User: The target is a HAD family phosphatase from Verrucomicrobiota.

Target sequence: MIRLIVFDLGNLLFRVDHSEAWEETRKHTTLDEDNLTRRFYGSGEMIENLIGELDDDDFFEQLQRSLEIQLEPNRLKSIWTGIFSPIEDRLATVFELRDHYQLGVISNISRFHSEHLERRFPVMQAFSKKTYSWACGYMKPRPEPFQAMLSESGLKPEECLFVDDQERHAEAARKLGWRAEQVALSDDLRSTLDSTLNPSCNVDR

Starting antibody Fv, numbered sequentially along each chain: VH: QVQLVQSGAEVKKPGASVKVSCKASGYKFEFYATHWVRQAPGQGLEYMGWILPFEDQINYAQKFQGRVTMTRDTSISTVYMEVRRLRSDDTAVYYCATRKRRDDVWGQGTLVTVSS VL: DIVMTQSPSSLSASVGDRVTITCRASQNNGLKAHWYQHEPGKAPKLLIYADDELQGGVTSRFSGSGSGTDFTLTISTLQPEDFATYYCLQQDGWTWTFGGGTKVDIK

Predicted complex (target, then binder):
């Protein structure tokens, strides 16, 4: 019997859109788009930040220098903070589930983003257990985030359901004995959860 | 303590292949790129490419494209570099290296001798 | 492709001399240069990070600077243990580009 439901955040409960942050960032550098992309995605600082090996202030200082950005690091951080927007019908579903299940989060996320979401969105208070990559030191699909959640909850893997937009993350959870469902932005989260939590409902679709 | 330990020296004939291992310890190696660099006798350092084990991202320097294969085994924290169709001018010391923040860590080097 | 050109390719100097090695990028790509010391039979050793940041455990006889396409490594007072080959490096993303090296021989 499922007792804990654990959610991803980005592109599951919140849409992630970098386009406005990039548009604003480009106004403050003379580097062309190829150089910006290569230095940002090919340098490793983002990965180090996501696993907590490079703190946010150092990350934005290094990003400012690497991309030759004519903004103070705190202004750059502010631009990049606002890339999340809530998926309201999915947040409503999470609030309804709180009455029946323990709720958790496993997310590959920066500290400043996790803190922003916790300050800004009441749904984050529905999760009693949270495993962020910056805090546990590992990202999905590594097993460590899932193992940390099991340890924190004290539950058996078969009592846990993991929901993520990426199949490779769902498969990582299944390898550890969890139940897991891949739910893309175009899918119906409520229908998937109803089918998984109530097996007799699986017959309908 | 971050360490990279490479496999031992090898002697090969022209046309054969060689696979050098680089075992990482003391850090979360799959999240950092591992670089391969060689030095032939009397020559400068020659860059061969990099591998990021986490998502198996690889980039080969143009000179080595098509003859070099980099792989990894995350279960034993090890990356591999293989050179195929060896020639005498592939005789060199081969190094793996990683950069964590501003610190470099290098393997001890692996001498590969290609004798005709 | 970007090329790092070091000058001179070799030099002979006496203990106590001031030695200057230069490195030029073929284009101004906005990147900093790193400097390595390499003795045969040993792994390369990072001396200077990002133009002018001296690595821990490296003697203050070494210093570096950089501007635009021009990068310099200086040994203020050459010692017998500084007898090695020196390389500049730029890192663009994860990709490294080495200069051709400068061999420092003691007279």
């Amino acid at each position: 019997m499922i007792r804990l439901i654990v959610f991803d955040l980005g592109n599951l409960l919140f849409r992630v859109d970098h386009s406005e942050a990039w548009e604003e960032t480009r106004k403050h550098t003379t580097l062309d788009e190829d150089n910006l992309t290569r230095r940002f995605y090919g340098s490793g600082e983002m990965i180090e930040n996501l696993i907590g090996e490079l703190d946010d202030d150092d990350f934005f200082e290094q990003l400012q220098r690497s991309l030759e950005i004519q903004l103070e690091p705190n202004r750059l951080k502010s631009i990049w903070t606002g890339i999340f927007s809530p998926i309201e019908d999915r947040l409503a579903t999470v609030f309804e589930l709180r009455d029946h299940y323990q709720l958790g989060v496993i997310s590959n996320i920066s500290r400043f983003h996790s803190e922003h979401l916790e300050r800004r969105f009441p749904v984050m208070q529905a999760f009693s257990k949270k495993t962020y990559s910056w805090a546990c030191g590992y990202m999905k699909p590594r097993p460590e985030p899932f193992q940390a959640m099991l340890s924190e909850s004290g539950l058996k893997p078969e009592e846990c359901l993991f929901v993520d937009d990426q199949e490779r993350h769902a498969e990582a959870a299944r390898k550890l004995g969890w139940r897991a469902e891949q739910v893309a932005l175009s899918d119906d989260l409520r229908s998937t959860l109803d089918s998984t939590l109530n097996p007799s409902c699986n017959v309908d679709r | 303590q971050v360490q990279l330990v490479q496999s031992g020296a090898e002697v090969k004939k022209p046309g054969a292949s060689v696979k050098v291992s680089c075992k990482a310890s003391g850090y979360k190696f799959e999240f950092y790129a591992t670089h391969w660099v060689r030095q032939a006798p009397g020559q400068g350092l020659e860059y061969m490419g990099w591998i990021l084990p986490f998502e198996d991202q690889i980039n080969y320097a143009q000179k080595f494209q098509g003859r070099v294969t980099m792989t990894r085994d995350t279960s034993i924290s090890t990356v591999y570099m293989e050179v195929r169709r060896l020639r005498s001018d592939d005789t060199a010391v081969y190094y793996c290296a990683t950069r964590k923040r501003r610190d470099d860590v290098w393997g001890q080097g692996t001498l590969v001798t290609v004798s005709s | 492709d970007i090329v790092m050109t070091q000058s001179p390719s070799s030099l002979s100097a006496s203990v106590g001399d001031r030695v200057t090695i230069t490195c030029r990028a073929s284009q101004n790509n906005g990147l900093k240069a790193h400097w390595y010391q390499h003795e045969p039979g040993k792994a390369p050793k990072l001396l200077i990070y990002a133009d002018d940041e001296l690595q821990g455990g490296v003697t203050s006889r070494f210093s570096g600077s950089g501007s635009g396409t021009d990068f310099t490594l200086t040994i203020s007072t050459l010692q017998p243990e500084d007898f090695a080959t020196y390389y500049c490096l730029q890192q663009d993303g994860w990709t490294w580009t080495f200069g051709g090296g400068t061999k420092v021989d003691i007279k």

Reply: All structures and binding outcomes here are computer predictions, not measurements.

User: Does heavy-chain Phe54Tyr compromise recognition of the target?

Reply: No, predicted recognition is essentially unaffected. In CDR-H2, Phe54 lies against the target loop from Met139 to Arg142. Tyrosine keeps Met139 and Pro141 and hydrogen-bonds to the Lys140 backbone, but gives up packing against Lys140 and Arg142. The trade seems even, and the starting design remains the incumbent.

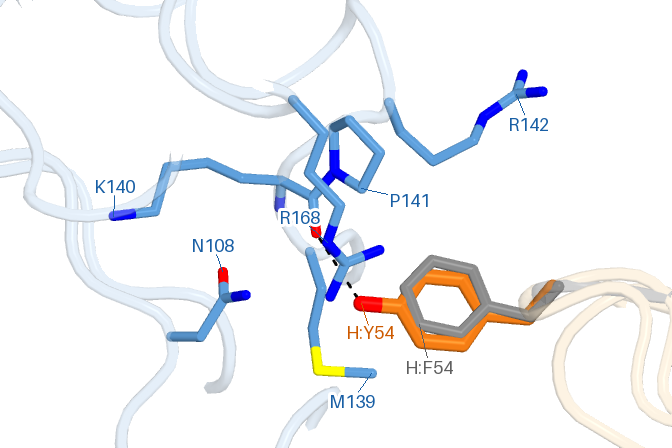
Heavy-chain Phe54Tyr near target Met139 to Arg142, with the old side chain gray, the new one orange and target residues blue. The close-ups each come from a single predicted structure, whose polar contacts are dashed; the description keeps to bonds found in a majority of the models.

User: Is heavy-chain Phe31Tyr likely to strengthen binding?

Reply: Yes, the prediction improves. This CDR-H1 ring sits in a largely hydrophobic patch formed by target Ile47, Ile51, Tyr138 and Met139. Tyrosine preserves that packing and adds a hydrogen bond to the Met139 backbone, which plausibly outweighs heavy-chain Phe54 losing touch with target Pro141. This variant becomes the incumbent.

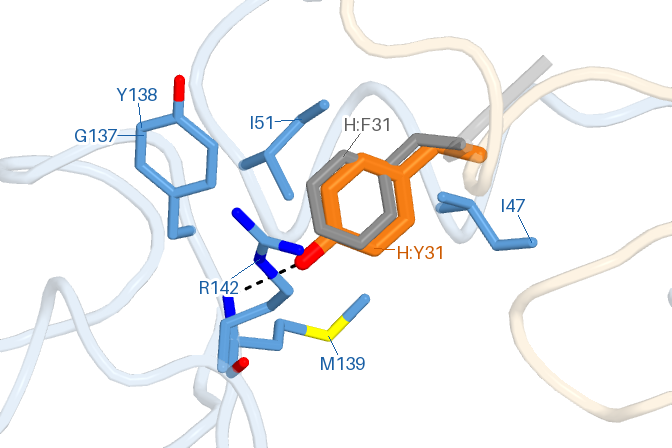
Heavy-chain Phe31Tyr with target Ile47, Ile51, Tyr138 and Met139.

User: Would heavy-chain Tyr31Thr be considered an affinity-maturing change?

Reply: No, predicted affinity erodes sharply, and the model cannot place the antibody reliably. Threonine has a hydroxyl too, but is probably too short to fill the patch or reach the target's Met139 backbone. Tyr31 stays.

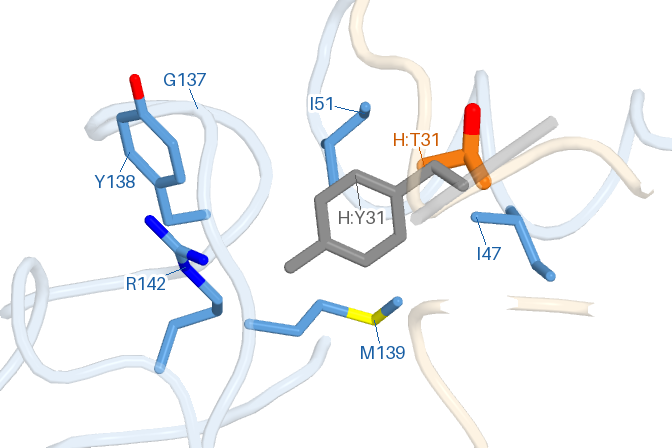
Heavy-chain Tyr31Thr with target Ile47, Ile51, Tyr138 and Met139.

User: Does light-chain Gly30Thr make this binder stickier to the target?

Reply: Yes, it is predicted to be stickier. Glycine in CDR-L1 only grazes target Arg39 and Glu68. Threonine, whose hydroxyl can both donate and accept, hydrogen-bonds to both and rests against Glu68. Light-chain Trp94 loses a hydrogen bond to the target's Gly42 backbone, apparently a smaller cost. Thr30 joins Tyr31 in the incumbent.

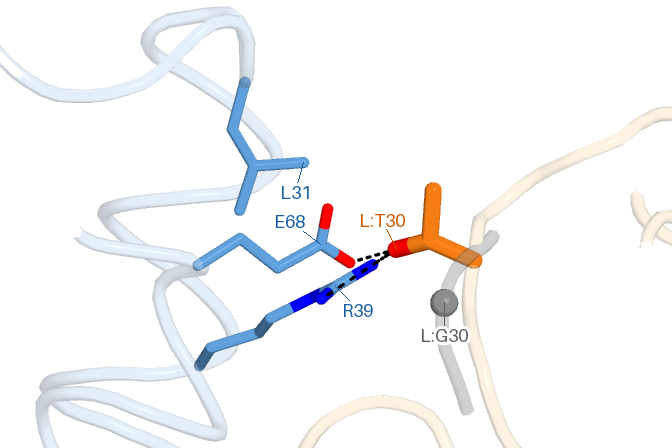
Light-chain Gly30Thr with target Leu31, Arg39 and Glu68.

User: Does heavy-chain Lys28Ile + light-chain Trp94Asn compromise recognition?

Reply: No, modelled recognition holds about level. In CDR-H1, isoleucine gives up lysine's salt bridge to target Glu53 and hydrogen bond to the Gly137 backbone, keeping Tyr138 and adding Arg142 packing. In CDR-L3, asparagine drops tryptophan's contact with target Ser43 and Gly44 but adds hydrogen bonding to Gly42. Elsewhere, heavy-chain Tyr32 loses its bond to target Glu53, while heavy-chain Phe54 gains contact with Ile47. Gains and losses may cancel, and neither edit is kept.

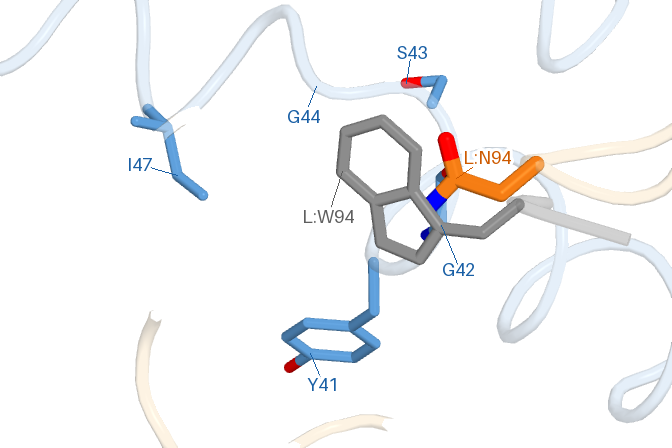
Light-chain Trp94Asn with target Gly42, Ser43 and Gly44.

User: Is light-chain Asp92Leu + Gly93Arg likely to strengthen binding?

Reply: No, it is predicted to weaken it. In CDR-L3, leucine still touches target Arg38 but cannot form aspartate's salt bridge. Arginine reaches the target's Tyr41 backbone and Gly42, where glycine made little contact. However, light-chain Leu31 leaves target Arg39, and light-chain Trp94 loses its backbone bond to Gly42. Either edit could be responsible, and both are dropped.

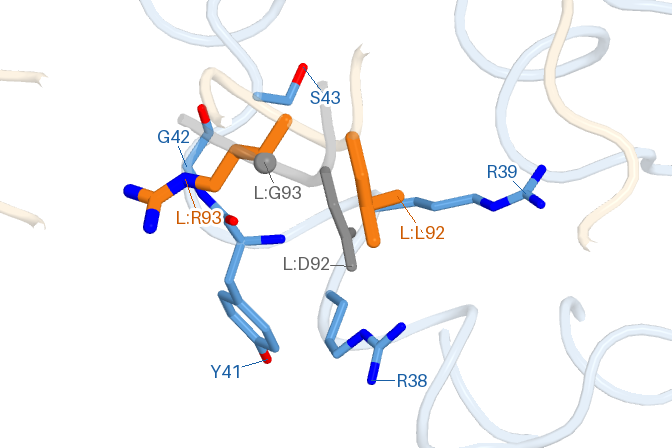
Light-chain Asp92Leu + Gly93Arg with target Arg38, Tyr41 and Gly42.

User: Would heavy-chain Tyr31Gly + light-chain Gly93Tyr count as affinity maturation?

Reply: No, computed affinity falls steeply, with no trustworthy bound arrangement. Glycine removes the ring from the hydrophobic patch, while tyrosine adds bulk near target Arg38 and Gly42. The threonine result suggests that losing Tyr31 could be enough, but the effects cannot be separated. The incumbent stands.

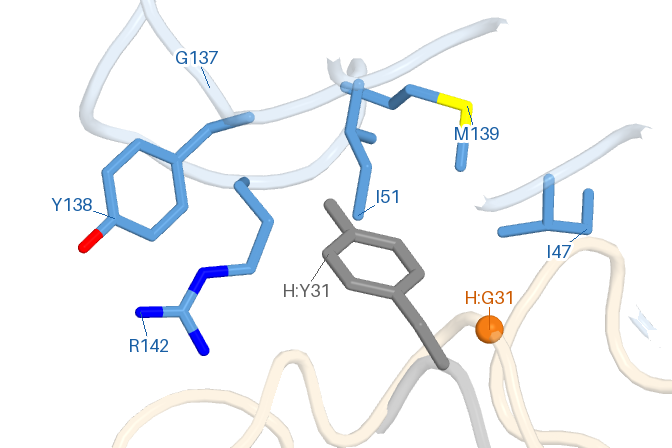
Heavy-chain Tyr31Gly with target Ile47, Ile51, Tyr138 and Met139.

User: Does heavy-chain Tyr31Asp make the binder stickier?

Reply: No, it is predicted to be far less sticky, and its placement is again uncertain. A short, charged side chain is presumably a poor partner for the target's isoleucines and methionine, so it is not adopted.

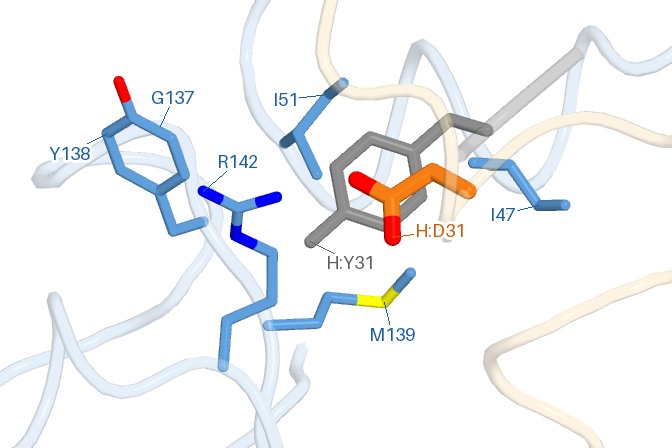
Heavy-chain Tyr31Asp with target Ile47, Ile51, Tyr138 and Met139.

User: Does heavy-chain Tyr31His compromise recognition?

Reply: Yes, predicted recognition is severely compromised. Histidine still meets target Ile47, Ile51 and Met139, but loses Tyr138 and the hydrogen bond to the Met139 backbone. New contacts elsewhere, including heavy-chain Phe54 with target Pro141, do not compensate. This ring is probably too small and polar, and Tyr31 remains.

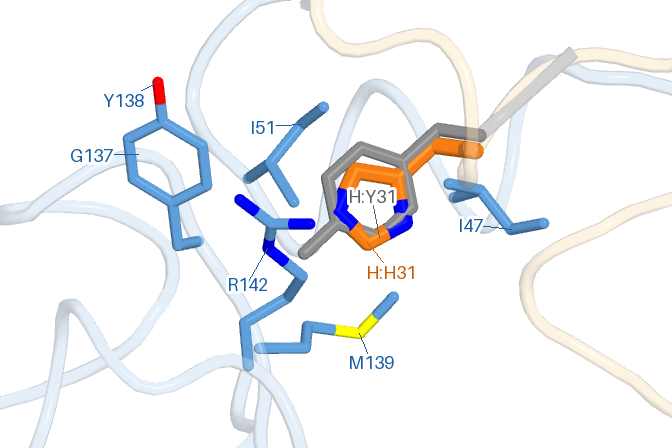
Heavy-chain Tyr31His with target Ile47, Ile51, Tyr138 and Met139.

User: Is heavy-chain Arg101Lys likely to strengthen binding?

Reply: No, it is predicted to be about neutral. In CDR-H3, arginine forms a salt bridge with target Glu48 and a hydrogen bond to the Glu53 backbone. Lysine keeps that bond and leans on Glu53 but leaves Glu48, while light-chain Trp94 regains its lost bond to target Gly42. The salt bridge seems replaceable here, though the incumbent keeps arginine.

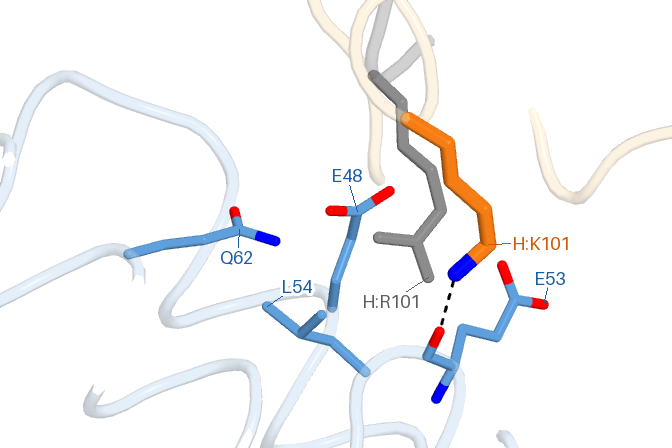
Heavy-chain Arg101Lys with target Glu48, Glu53 and Leu54.

User: Would heavy-chain Tyr31Ile mature affinity?

Reply: No, expected affinity drops heavily, and no dependable binding mode emerges. Hydrophobicity alone appears insufficient: branched isoleucine lacks the reach and flat face of tyrosine or phenylalanine. The incumbent is unchanged.

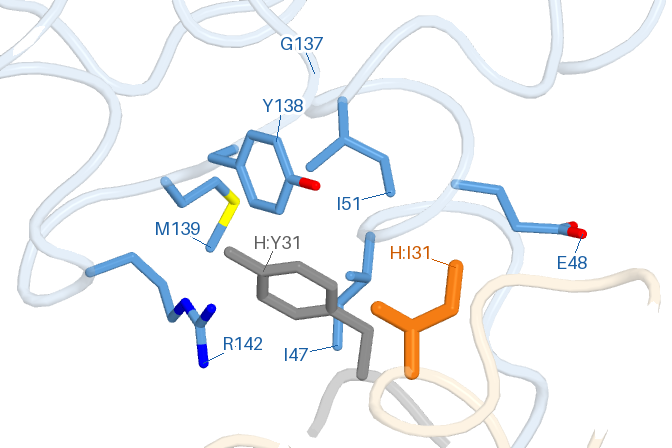
Heavy-chain Tyr31Ile with target Ile47, Ile51, Tyr138 and Met139.

User: Does light-chain Gly93Pro make the binder stickier?

Reply: No, the model makes it less sticky. Like glycine, proline only brushes the target around Arg38 and Gly42. Yet the light-chain Leu31 contact with target Arg39 and the Trp94 backbone bond to Gly42 vanish, just as in the variant with Arg93. CDR-L3 may need glycine's backbone freedom, so Gly93 stays.

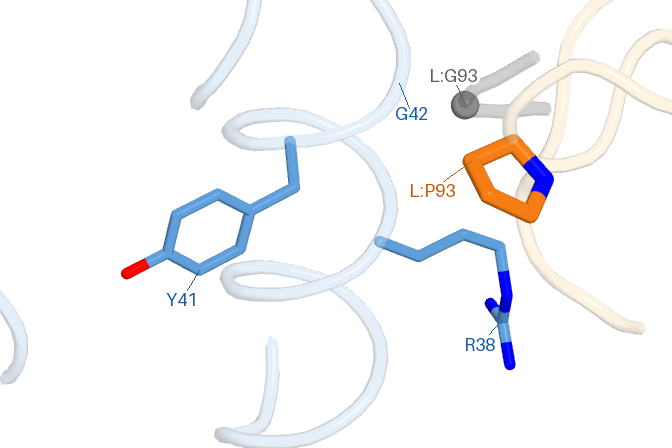
Light-chain Gly93Pro with target Arg38, Tyr41 and Gly42.

User: Does heavy-chain Tyr31Phe + light-chain Asp92Trp compromise recognition?

Reply: Yes, greatly, according to the prediction. Phenylalanine keeps the hydrophobic packing but forfeits the hydrogen bond to target Met139. Tryptophan lies against target Arg38 without aspartate's salt bridge. The earlier gain from tyrosine suggests that reversing it explains some of the drop, and the lost charge pair may add more. Neither edit is retained.

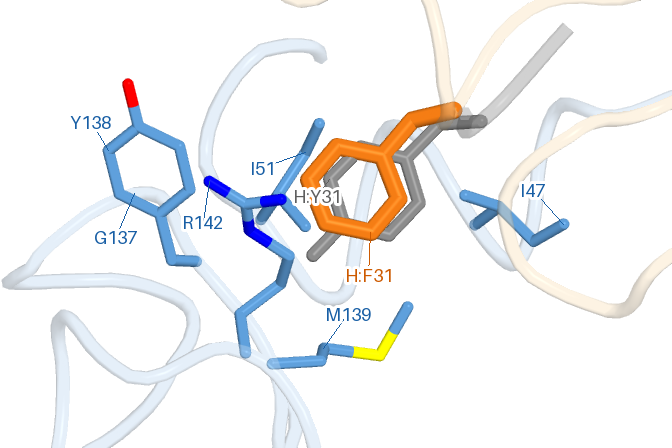
Heavy-chain Tyr31Phe with target Ile47, Ile51, Tyr138 and Met139.

User: Is heavy-chain Phe54Tyr + light-chain Trp94Arg likely to strengthen binding?

Reply: Yes, stronger binding is predicted. Phe54 now rests only on target Met139, so tyrosine adds its Lys140 backbone bond without sacrificing packing. Arginine gives up tryptophan's backbone bond to target Gly42 and contact with Ser43 and Gly44, but still touches Gly42 and donates a hydrogen bond to the Tyr41 backbone. Phe54Tyr alone was neutral in a different background, so neither edit can take sole credit. Both enter the incumbent.

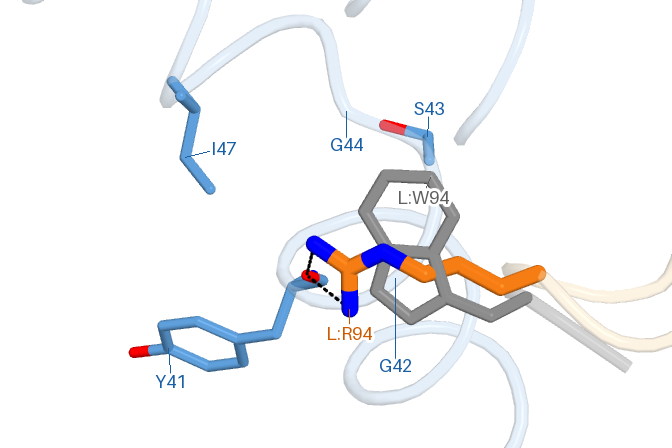
Light-chain Trp94Arg with target Tyr41, Gly42, Ser43 and Gly44.

User: Would heavy-chain Lys28Met + Tyr32His be considered affinity-maturing?

Reply: No, predicted affinity erodes. Methionine retains contact with target Tyr138 but loses lysine's links to Glu53 and Gly137. Histidine, also in CDR-H1, keeps tyrosine's hydrogen bond to target Glu53 but not the one to Glu48. Heavy-chain Arg101 also loses its Glu48 salt bridge, and heavy-chain Tyr54 its Lys140 bond. This thinner polar network probably explains the decline, though neither edit is isolated. Both are discarded.

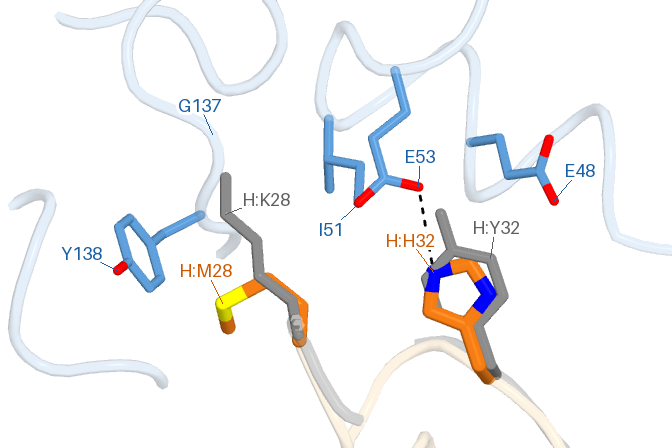
Heavy-chain Lys28Met + Tyr32His with target Glu48, Glu53, Gly137 and Tyr138.

User: Which design comes out best, and what does this target want from a binder?

Reply: The best carries heavy-chain Phe31Tyr + Phe54Tyr and light-chain Gly30Thr + Trp94Arg. It is predicted to bind far better than the start, with a confidently modelled interface.

Final sequence: VH: QVQLVQSGAEVKKPGASVKVSCKASGYKFEYYATHWVRQAPGQGLEYMGWILPYEDQINYAQKFQGRVTMTRDTSISTVYMEVRRLRSDDTAVYYCATRKRRDDVWGQGTLVTVSS VL: DIVMTQSPSSLSASVGDRVTITCRASQNNTLKAHWYQHEPGKAPKLLIYADDELQGGVTSRFSGSGSGTDFTLTISTLQPEDFATYYCLQQDGRTWTFGGGTKVDIK

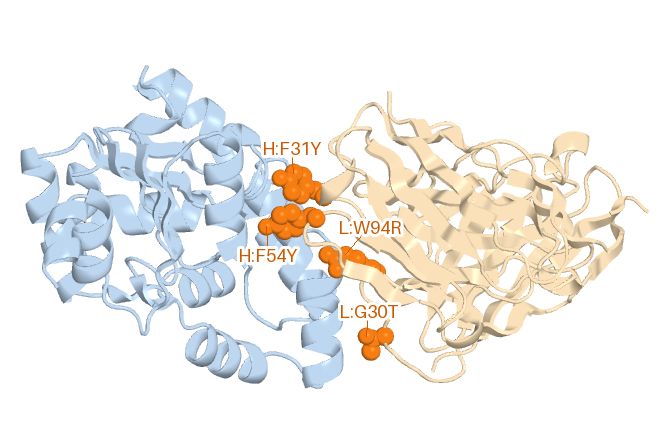
The whole final complex, with the target pale blue, the binder pale orange and side chains that differ from the start as orange spheres.

Above all, the predictions favor tyrosine at heavy-chain 31, filling the target's Ile47, Ile51, Tyr138 and Met139 patch while bonding to its backbone. Phenylalanine comes second, and smaller residues, even hydrophobic ones, fare badly.

Around that anchor, the favored design complements the target's charges. Heavy-chain Lys28, Tyr32 and Arg101 engage target Glu48 and Glu53, with lysine tolerated at 101 and Lys28 replaceable in one pairing. Heavy-chain Glu30 and Glu55 and light-chain Asp92 meet target Arg142, Arg168 and Arg38, respectively, although those glutamates are never varied.

The predictions also favor a small hydrogen-bonding side chain, threonine, at light-chain 30 between target Arg39 and Glu68, and the combination of heavy-chain Tyr54 and light-chain Arg94, both bonding to target backbone. They argue against shrinking heavy-chain 31, stripping polar contacts from heavy-chain 28 and 32 together, or stiffening light-chain Gly93. On evidence from paired edits only, they also disfavor hydrophobic replacements for light-chain Asp92.